Nanobody substitutions against a Bacteriovorax response regulator receiver domain

The site on this receiver domain protein from Bacteriovorax sp. BSW11_IV mixes aromatic and aliphatic side chains with charged residues and exposed loop backbone. A binder has to cover the nonpolar surface while accommodating the polar groups beside it. The binding outcomes here rest on scoring predicted structures, so both are computed rather than measured.

Target sequence: MRQGPALMKKIYFIERDRFLREFYEGFGKKYGVECYTDDSGIESTYIIKDMAPDVISLDVKTAIEVGLDEMMNVLNEEVISQIPVVLIQNPDEDLPEVLAKRAKKVLVRPLAIERLIDDLLE

Starting nanobody sequence: QVKLEESGGGLVQAGGSLRLSCAASGSLSSLRSVGWFRQAPGKEREFVADILIKYQYLYYADSVKGRFTIYRDNYKNTVYLQMNSLKPEDTAVYYCNAIDRVTGQNYWGQGTQVTVSS

The two are predicted to dock like this:
């Protein structure tokens, strides 16, 4: 019996690397979560609001490459600002303060995939 | 062509630990992934653990989660498999596998025997 959409956890990944987006999409079915991916997030405000994800997973390198001002405009939009953001970064990356203040927490690679889903949702 | 040399196998009592090493002949940065498979006598080879080198994501088979840890040492161009709380069912030949980042070619080591006695 399928649970309704409001009971299934939804994760919205913002990640510019195509391999990683495909990788994340493959995890959703395996771990019983609904995973969406987006290469920038910039033109996706309406999609994010409609989907109402439980958490936004934001790759720090992606946010910088897209543009921090543009990214923060999306993340601080009235409805989206209520959605927790978890940052994913590499150990040698600087973390912009504006992202750190908006985020619920920061996950630093290397990360075990089977723990990633739990760490994002907790 | 990348060569993989495994080491660290041996005989250990149940509950014990071993650390396997897979030394690559070149830089780990030339590899997409490095991981471990194992094969017990009369059984099919099964996946154990993998690390995506560029992306630094780790993946484990369900049977080893919480007991095995895969990690790397870029200075030595080596990937390790720390195996804790070993069980007799972990007995197998363990093979290092790497995938070339550019070509997707698989490289395999010769294998190292792990034997866990009760």
């Amino acid at each position: 019996m399928r649970q309704g959409p409001a009971l299934m956890k939804k994760i919205y990944f913002i990640e510019r690397d195509r391999f990683l987006r495909e990788f994340y999409e493959g995890f959703g079915k395996k771990y019983g979560v609904e995973c969406y991916t987006d290469d920038s997030g910039i033109e996706s405000t309406y999609i994010i609001k409609d989907m109402a994800p439980d958490v936004i997973s934001l790759d720090v390198k992606t946010a910088i490459e897209v543009g921090l001002d543009e990214m923060m405009n999306v993340l601080n939009e009235e409805v989206i600002s209520q959605i927790p953001v978890v940052l994913i970064q590499n150990p040698d990356e600087d973390l912009p303060e504006v992202l750190a203040k908006r985020a619920k927490k920061v996950l630093v690679r290397p990360l075990a995939i089977e723990r990633l889903i739990d760490d994002l949702l907790e | 062509q990348v060569k993989l040399e495994e080491s660290g196998g041996g005989l250990v009592q149940a509950g014990g630990s071993l650390r396997l090493s897979c030394a690559a002949s070149g830089s780990l940065s030339s590899l997409r992934s490095v991981g471990w498979f194992r094969q017990a006598p009369g059984k099919e080879r099964e996946f154990v653990a993998d690390i995506l080198i560029k992306y630094q994501y780790l993946y484990y088979a369900d049977s080893v989660k919480g007991r095995f840890t895969i990690y790397r040492d870029n200075y030595k161009n080596t990937v390790y498999l720390q195996m804790n709380s070993l069980k007799p069912e972990d007995t197998a030949v363990y093979y290092c596998n790497a995938i070339d980042r550019v070509t997707g070619q698989n490289y395999w080591g010769q294998g190292t025997q792990v034997t866990v006695s009760s």

Numbering is sequential along each chain, not by an antibody scheme. The starting model meets the target mainly through CDR2. Binder Y55 lies against target D17, F19 and L20, and binder Y57 sits among target L20, F23, Y24, R109, L111, I113 and L116. Binder Q56 and L58 pair with the target backbone, while framework Y60 and K65 touch target E114. Each candidate is made from the working design, the best so far, and compared with it. All substitutions are in the binder.

Candidate 1. The modeled complex suggests that Y59L with N106E greatly tightens binding. In CDR2, Y59 grazes target K30, I113 and E114, whereas leucine grazes only I113. Position 106 in CDR3 has no steady contact either way. Elsewhere, binder R32 now packs against target F19, binder K54 forms a salt bridge with target D17, and binder D62 approaches the like-charged target E114. The smaller leucine may let the binder settle differently, but the two effects cannot be separated. Both substitutions enter the working design.

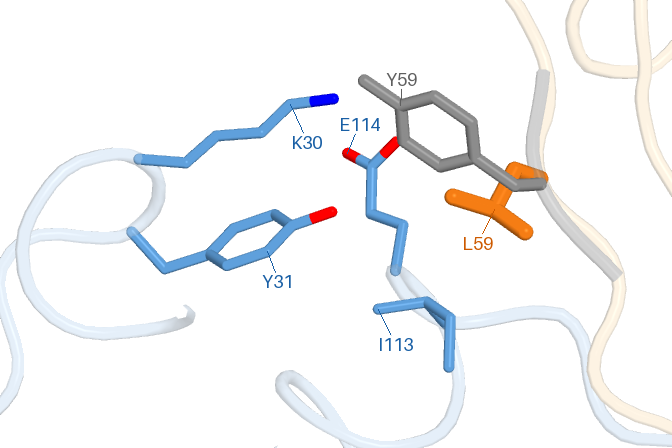
Y59L beside target K30, Y31, I113 and E114, with the old side chain gray, the new one orange and target residues blue. These views use one predicted model apiece and draw its polar contacts as dashes; the text counts only contacts that most of the models share.

Candidate 2. The Y55I and Y57I form is predicted to grip the target far less tightly, and has no reliable pose. Besides packing, Y55 hydrogen-bonds to target D17, and Y57 to target Y24 and R109. Isoleucine remains hydrophobic but lacks both ring and hydroxyl, so it probably cannot fill the same space. Neither is kept.

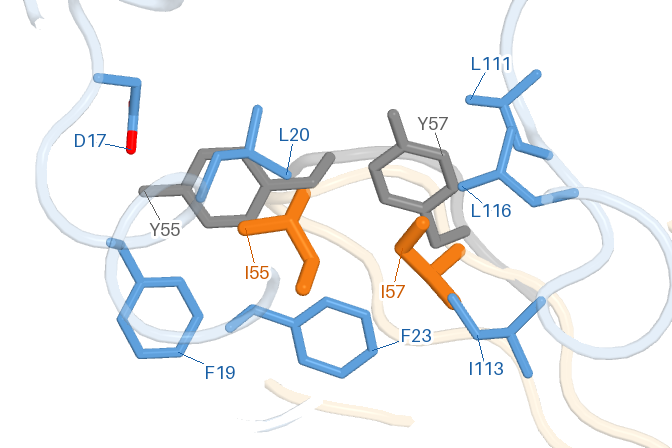
Y55I and Y57I among target D17, F19, L20, F23, L111, I113 and L116.

Candidate 3. Summary for S29D with K54E: a predicted improvement. Position 29 in CDR1 makes no steady contact before or after. In CDR2, K54E trades the salt bridge with target D17 for a nearby like charge, which would normally be unfavorable. The contacts do not explain the gain, though the bridge appears dispensable. Both substitutions are carried forward.

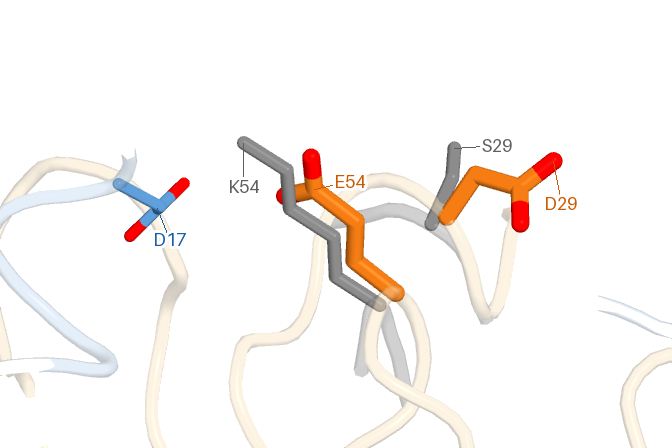
K54E and S29D, shown with target D17.

Candidate 4. The takeaway for Q56Y with L58I is that predicted binding deteriorates sharply. Q56 packs against target R109 and P110 and bonds backbone to backbone with L111. L58 covers target P110, L111 and A112, and its backbone bonds to L111 and I113. The variant cannot be placed with confidence; a bulky ring or a branch close to the backbone may upset this pairing. The working design stands.

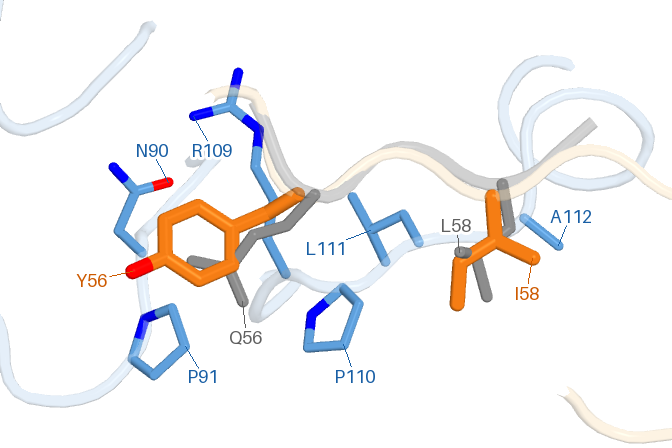
Q56Y and L58I near target N90, P91 and R109 through A112.

Candidate 5. In silico, the affinity of the R32L and Y55M variant declines steeply, leaving its pose uncertain. Both original residues, R32 from CDR1 and Y55 from CDR2, lie against target F19. Leucine has less reach than arginine, and flexible methionine offers no flat face, so either could weaken that packing. Both are dropped.

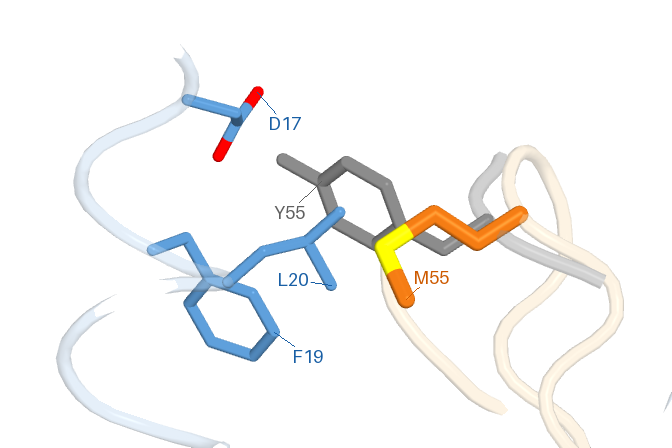
Y55M laid onto the earlier design's pose, with target D17, F19 and L20.

Candidate 6. With Y55F and L58Q installed, the nanobody is expected to be a much inferior binder. No dependable pose emerges. Phenylalanine keeps the ring but cannot supply the hydrogen bond to target D17, while glutamine brings a polar amide to the leucine's place against target P110, L111 and A112. This pair alone cannot show which matters, and it is set aside.

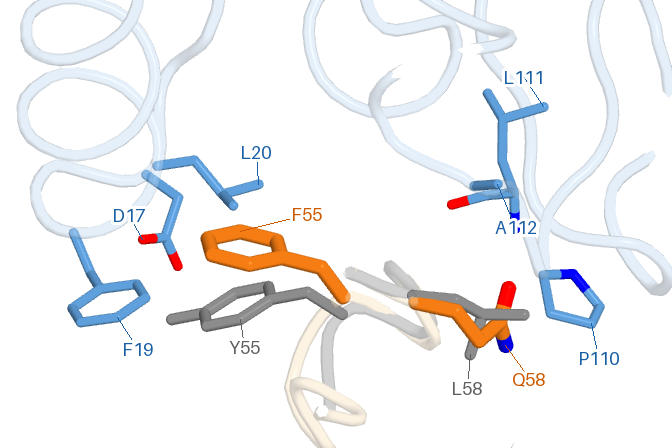
Y55F and L58Q laid onto the earlier design's pose, with target D17, F19, L20 and P110 through A112.

Candidate 7. Modeling suggests that R32I, L52Y and Y57N together loosen binding greatly, with no convincing placement. In the working design, R32 rests on target F19 and CDR2 residue L52 on target F23. Tyrosine may crowd the latter contact, and asparagine is probably too short and polar to replace the Y57 ring. None is retained.

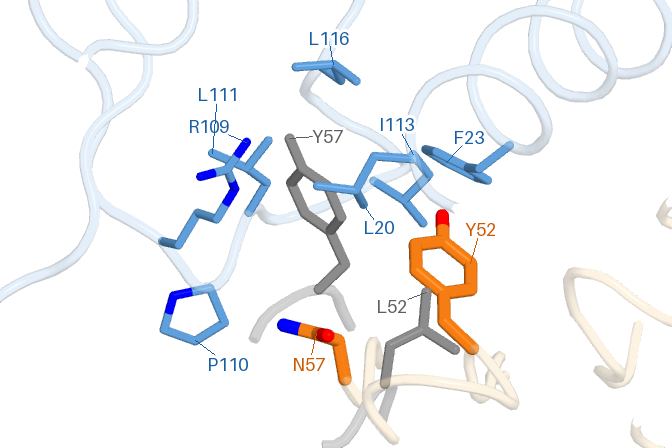
Y57N and L52Y near target L20, F23, R109, P110, L111, I113 and L116.

Candidate 8. The L52R, Y57F and L59R form is computed to hold the target far less tightly, and its pose is unresolved. In the working design both leucines pack against target F23, with L59 also reaching I113, so the arginines bring charge to a nonpolar patch. Y57F removes the hydroxyl that can bond to target Y24 and R109. Any of these might contribute, and all are discarded.

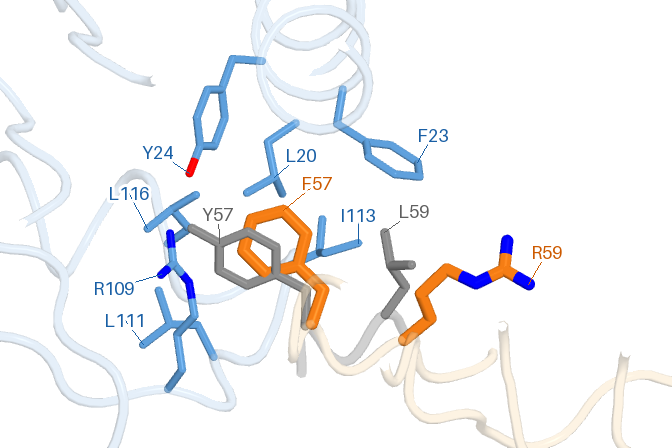
Y57F and L59R among target L20, F23, Y24, R109, L111, I113 and L116.

Candidate 9. For S30R, Y55F and R101K, the prediction is an improvement. Positions 30 in CDR1 and 101 in CDR3 have no steady contact in either form. F55 still packs against target D17, F19 and L20, losing the hydrogen bond to D17 and gaining a backbone hydrogen bond with target R109. Binder Q56 no longer packs against R109. No single substitution can be credited, but the hydroxyl at 55 appears unnecessary, which points to L58Q as the likelier problem in candidate 6. All three join the working design.

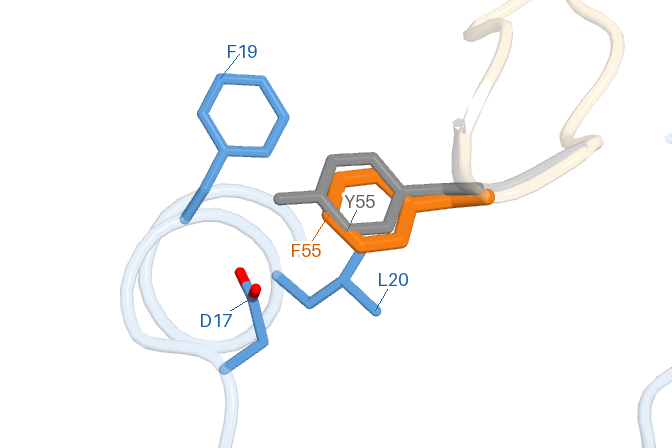
Y55F beside target D17, F19 and L20.

Candidate 10. The takeaway for R32I, L52M and Q56I is that modeled binding deteriorates badly, with no trustworthy pose. The original residues touch target F19, F23 and P110, respectively. All the replacements are hydrophobic, so nonpolar character alone seems insufficient; isoleucine's branching might also disturb the backbone bond from position 56 to target L111. The working design is unchanged.

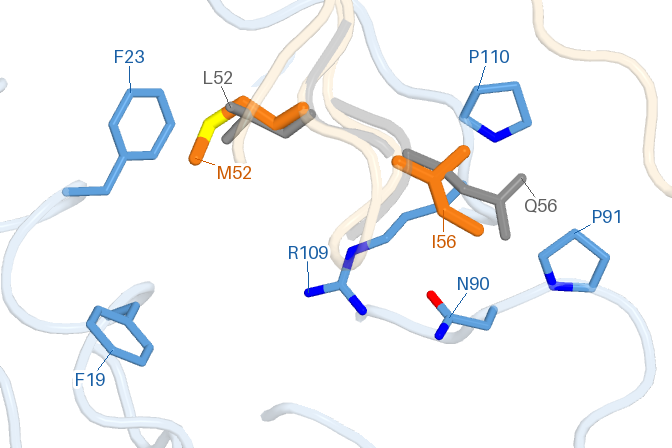
Q56I and L52M near target F19, F23, N90, P91, R109 and P110.

Candidate 11. The computed affinity of the R32H and Y57N variant falls far below that of the working design. Its position on the target is uncertain. Histidine shortens the side chain that meets target F19, and asparagine, as in candidate 7, probably leaves much of the Y57 pocket empty. Neither goes forward.

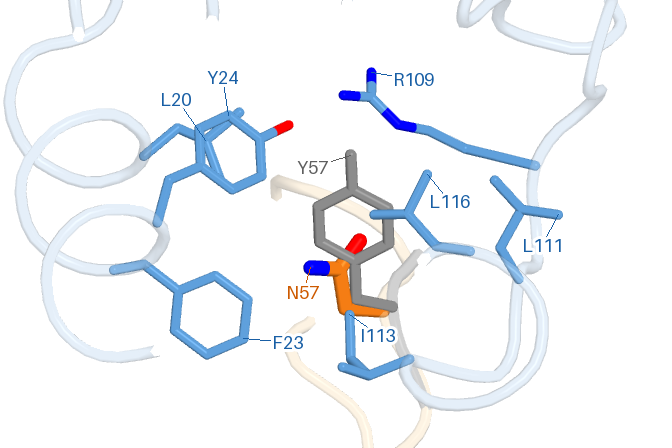
Y57N laid onto the earlier design's pose, with target L20, F23, Y24, R109, L111, I113 and L116.

Candidate 12. Carrying Y57M and L58F, the nanobody is predicted to be a far poorer binder, without a settled pose. Methionine could meet the pocket's hydrophobic walls but cannot reproduce tyrosine's bonds to target Y24 and R109. Phenylalanine may be too large for the place L58 occupies along target P110 to A112. Both are rejected.

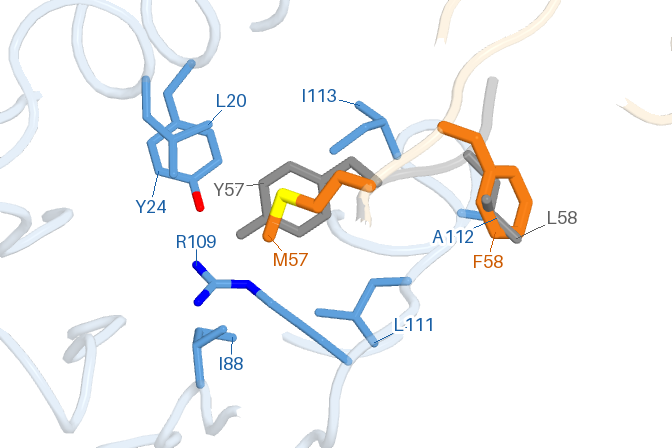
Y57M and L58F near target L20, Y24, I88, R109, L111, A112 and I113.

Candidate 13. The model suggests that F55L with L59P loosens binding considerably, and gives no reliable complex. Leucine removes the aromatic face from target F19 and L20. Proline replaces a side chain packed against target F23 and I113, and may distort the backbone next to the hydrogen bonds of binder L58. The pair is not kept.

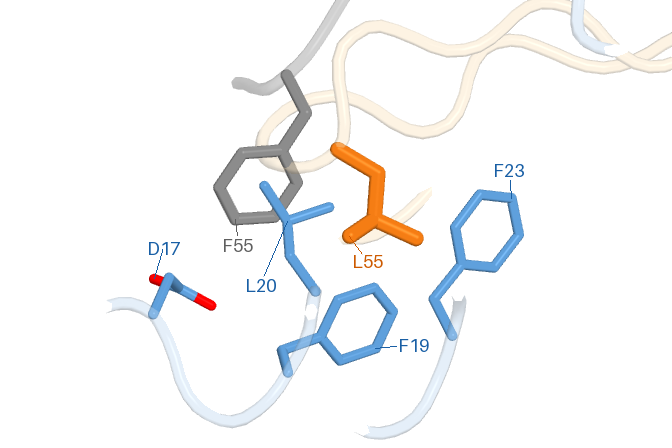
F55L laid onto the earlier design's pose, with target D17, F19, L20 and F23.

Candidate 14. The R32M and Y57D form is expected to grip much less tightly and cannot be confidently positioned. Methionine retains some of arginine's length at target F19 but none of its charge. Aspartate could in principle pair with target R109, yet burying a short, charged group among leucines and aromatic rings is likely costly. The working design stays.

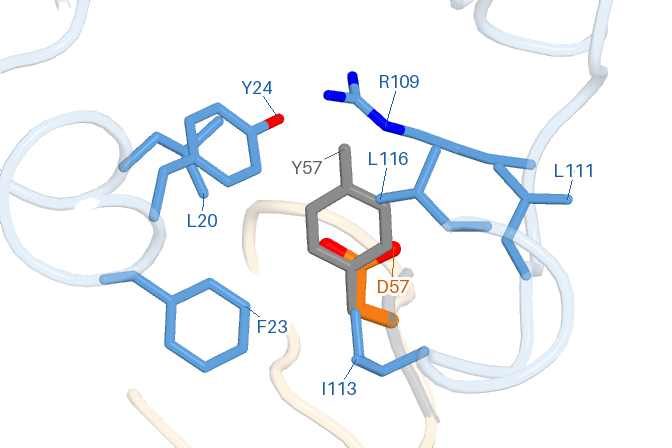
Y57D laid onto the earlier design's pose, with target L20, F23, Y24, R109, L111, I113 and L116.

Candidate 15. Summary for F55I, Q56W and Y57W: a large predicted setback, with the pose in doubt. The ring against target F19 is removed, while indoles arrive beside target P110 and in the Y57 pocket. This may leave a gap at one position and crowding at the next two. None is adopted.

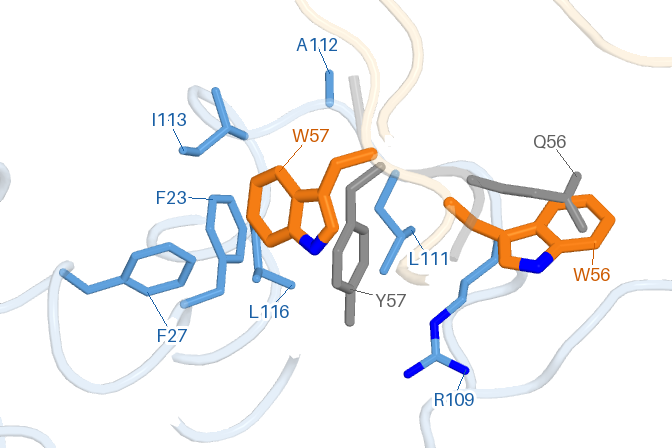
Y57W and Q56W near target F23, F27, R109, L111, A112, I113 and L116.

Candidate 16. The takeaway for Q56W, Y57W and L58W is that computed binding deteriorates severely. No credible pose appears even with F55 retained. Consecutive tryptophans plausibly hold this stretch too far from target L111 and I113 for the backbones to pair. All are dropped.

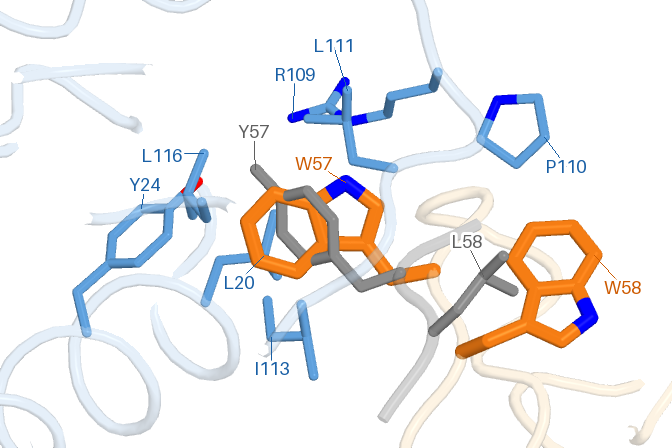
Y57W and L58W near target L20, Y24, R109, P110, L111, I113 and L116.

Candidate 17. In silico, the R32Y, F55I and Y57E variant's affinity declines heavily, again without a dependable pose. Both side chains on target F19 change shape, and glutamate, like aspartate, puts a charge where Y57 meets mostly nonpolar walls. The causes cannot be separated, and the working design is retained.

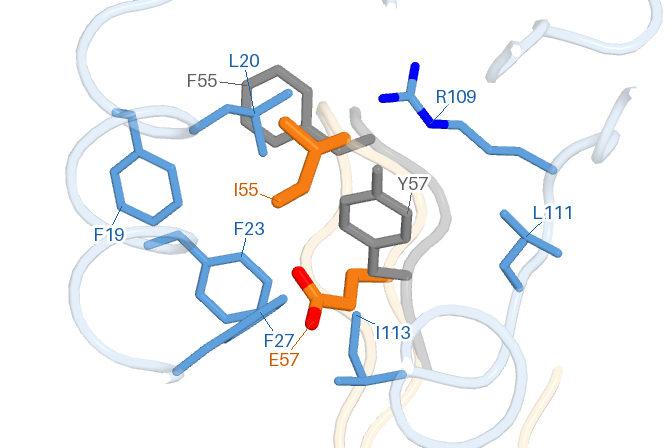
Y57E and F55I laid onto the earlier design's pose, with target F19, L20, F23, F27, R109, L111 and I113.

The best design overall is candidate 9, carrying S29D, S30R, K54E, Y55F, Y59L, R101K and N106E. Its interface is confidently modeled, and it is predicted to bind far better than the starting nanobody.

Final sequence: QVKLEESGGGLVQAGGSLRLSCAASGSLDRLRSVGWFRQAPGKEREFVADILIEFQYLLYADSVKGRFTIYRDNYKNTVYLQMNSLKPEDTAVYYCNAIDKVTGQEYWGQGTQVTVSS

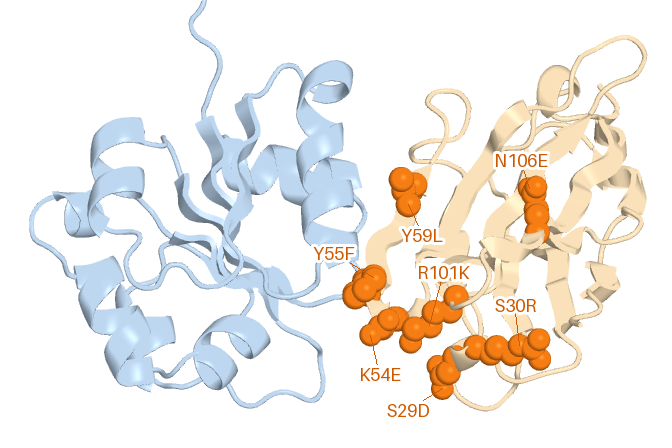
The whole final complex, with the target pale blue, the binder pale orange and side chains that differ from the start as orange spheres.

For this target, the predictions favor a closely fitted CDR2. Binder position 57 is best left as tyrosine, with its ring in the hydrophobic pocket and its hydrogen bonds to target Y24 and R109. Position 55 appears to need a ring, phenylalanine or tyrosine, against target F19 and L20. Q56 and L58 hold the backbone pairing with target L111 and I113, leucines at 52 and 59 cover target F23, and R32 rests on target F19.

Charge matching at the rim seems less decisive: binder K65 forms a salt bridge with target E114, yet binder E54 and D62 are tolerated near target D17 and E114. The predictions argue against losing either ring, putting charged or polar groups on the nonpolar contacts, adding bulk at 56 to 58, or placing proline at 59. Since every candidate combines substitutions, these preferences are inferences from the overall pattern.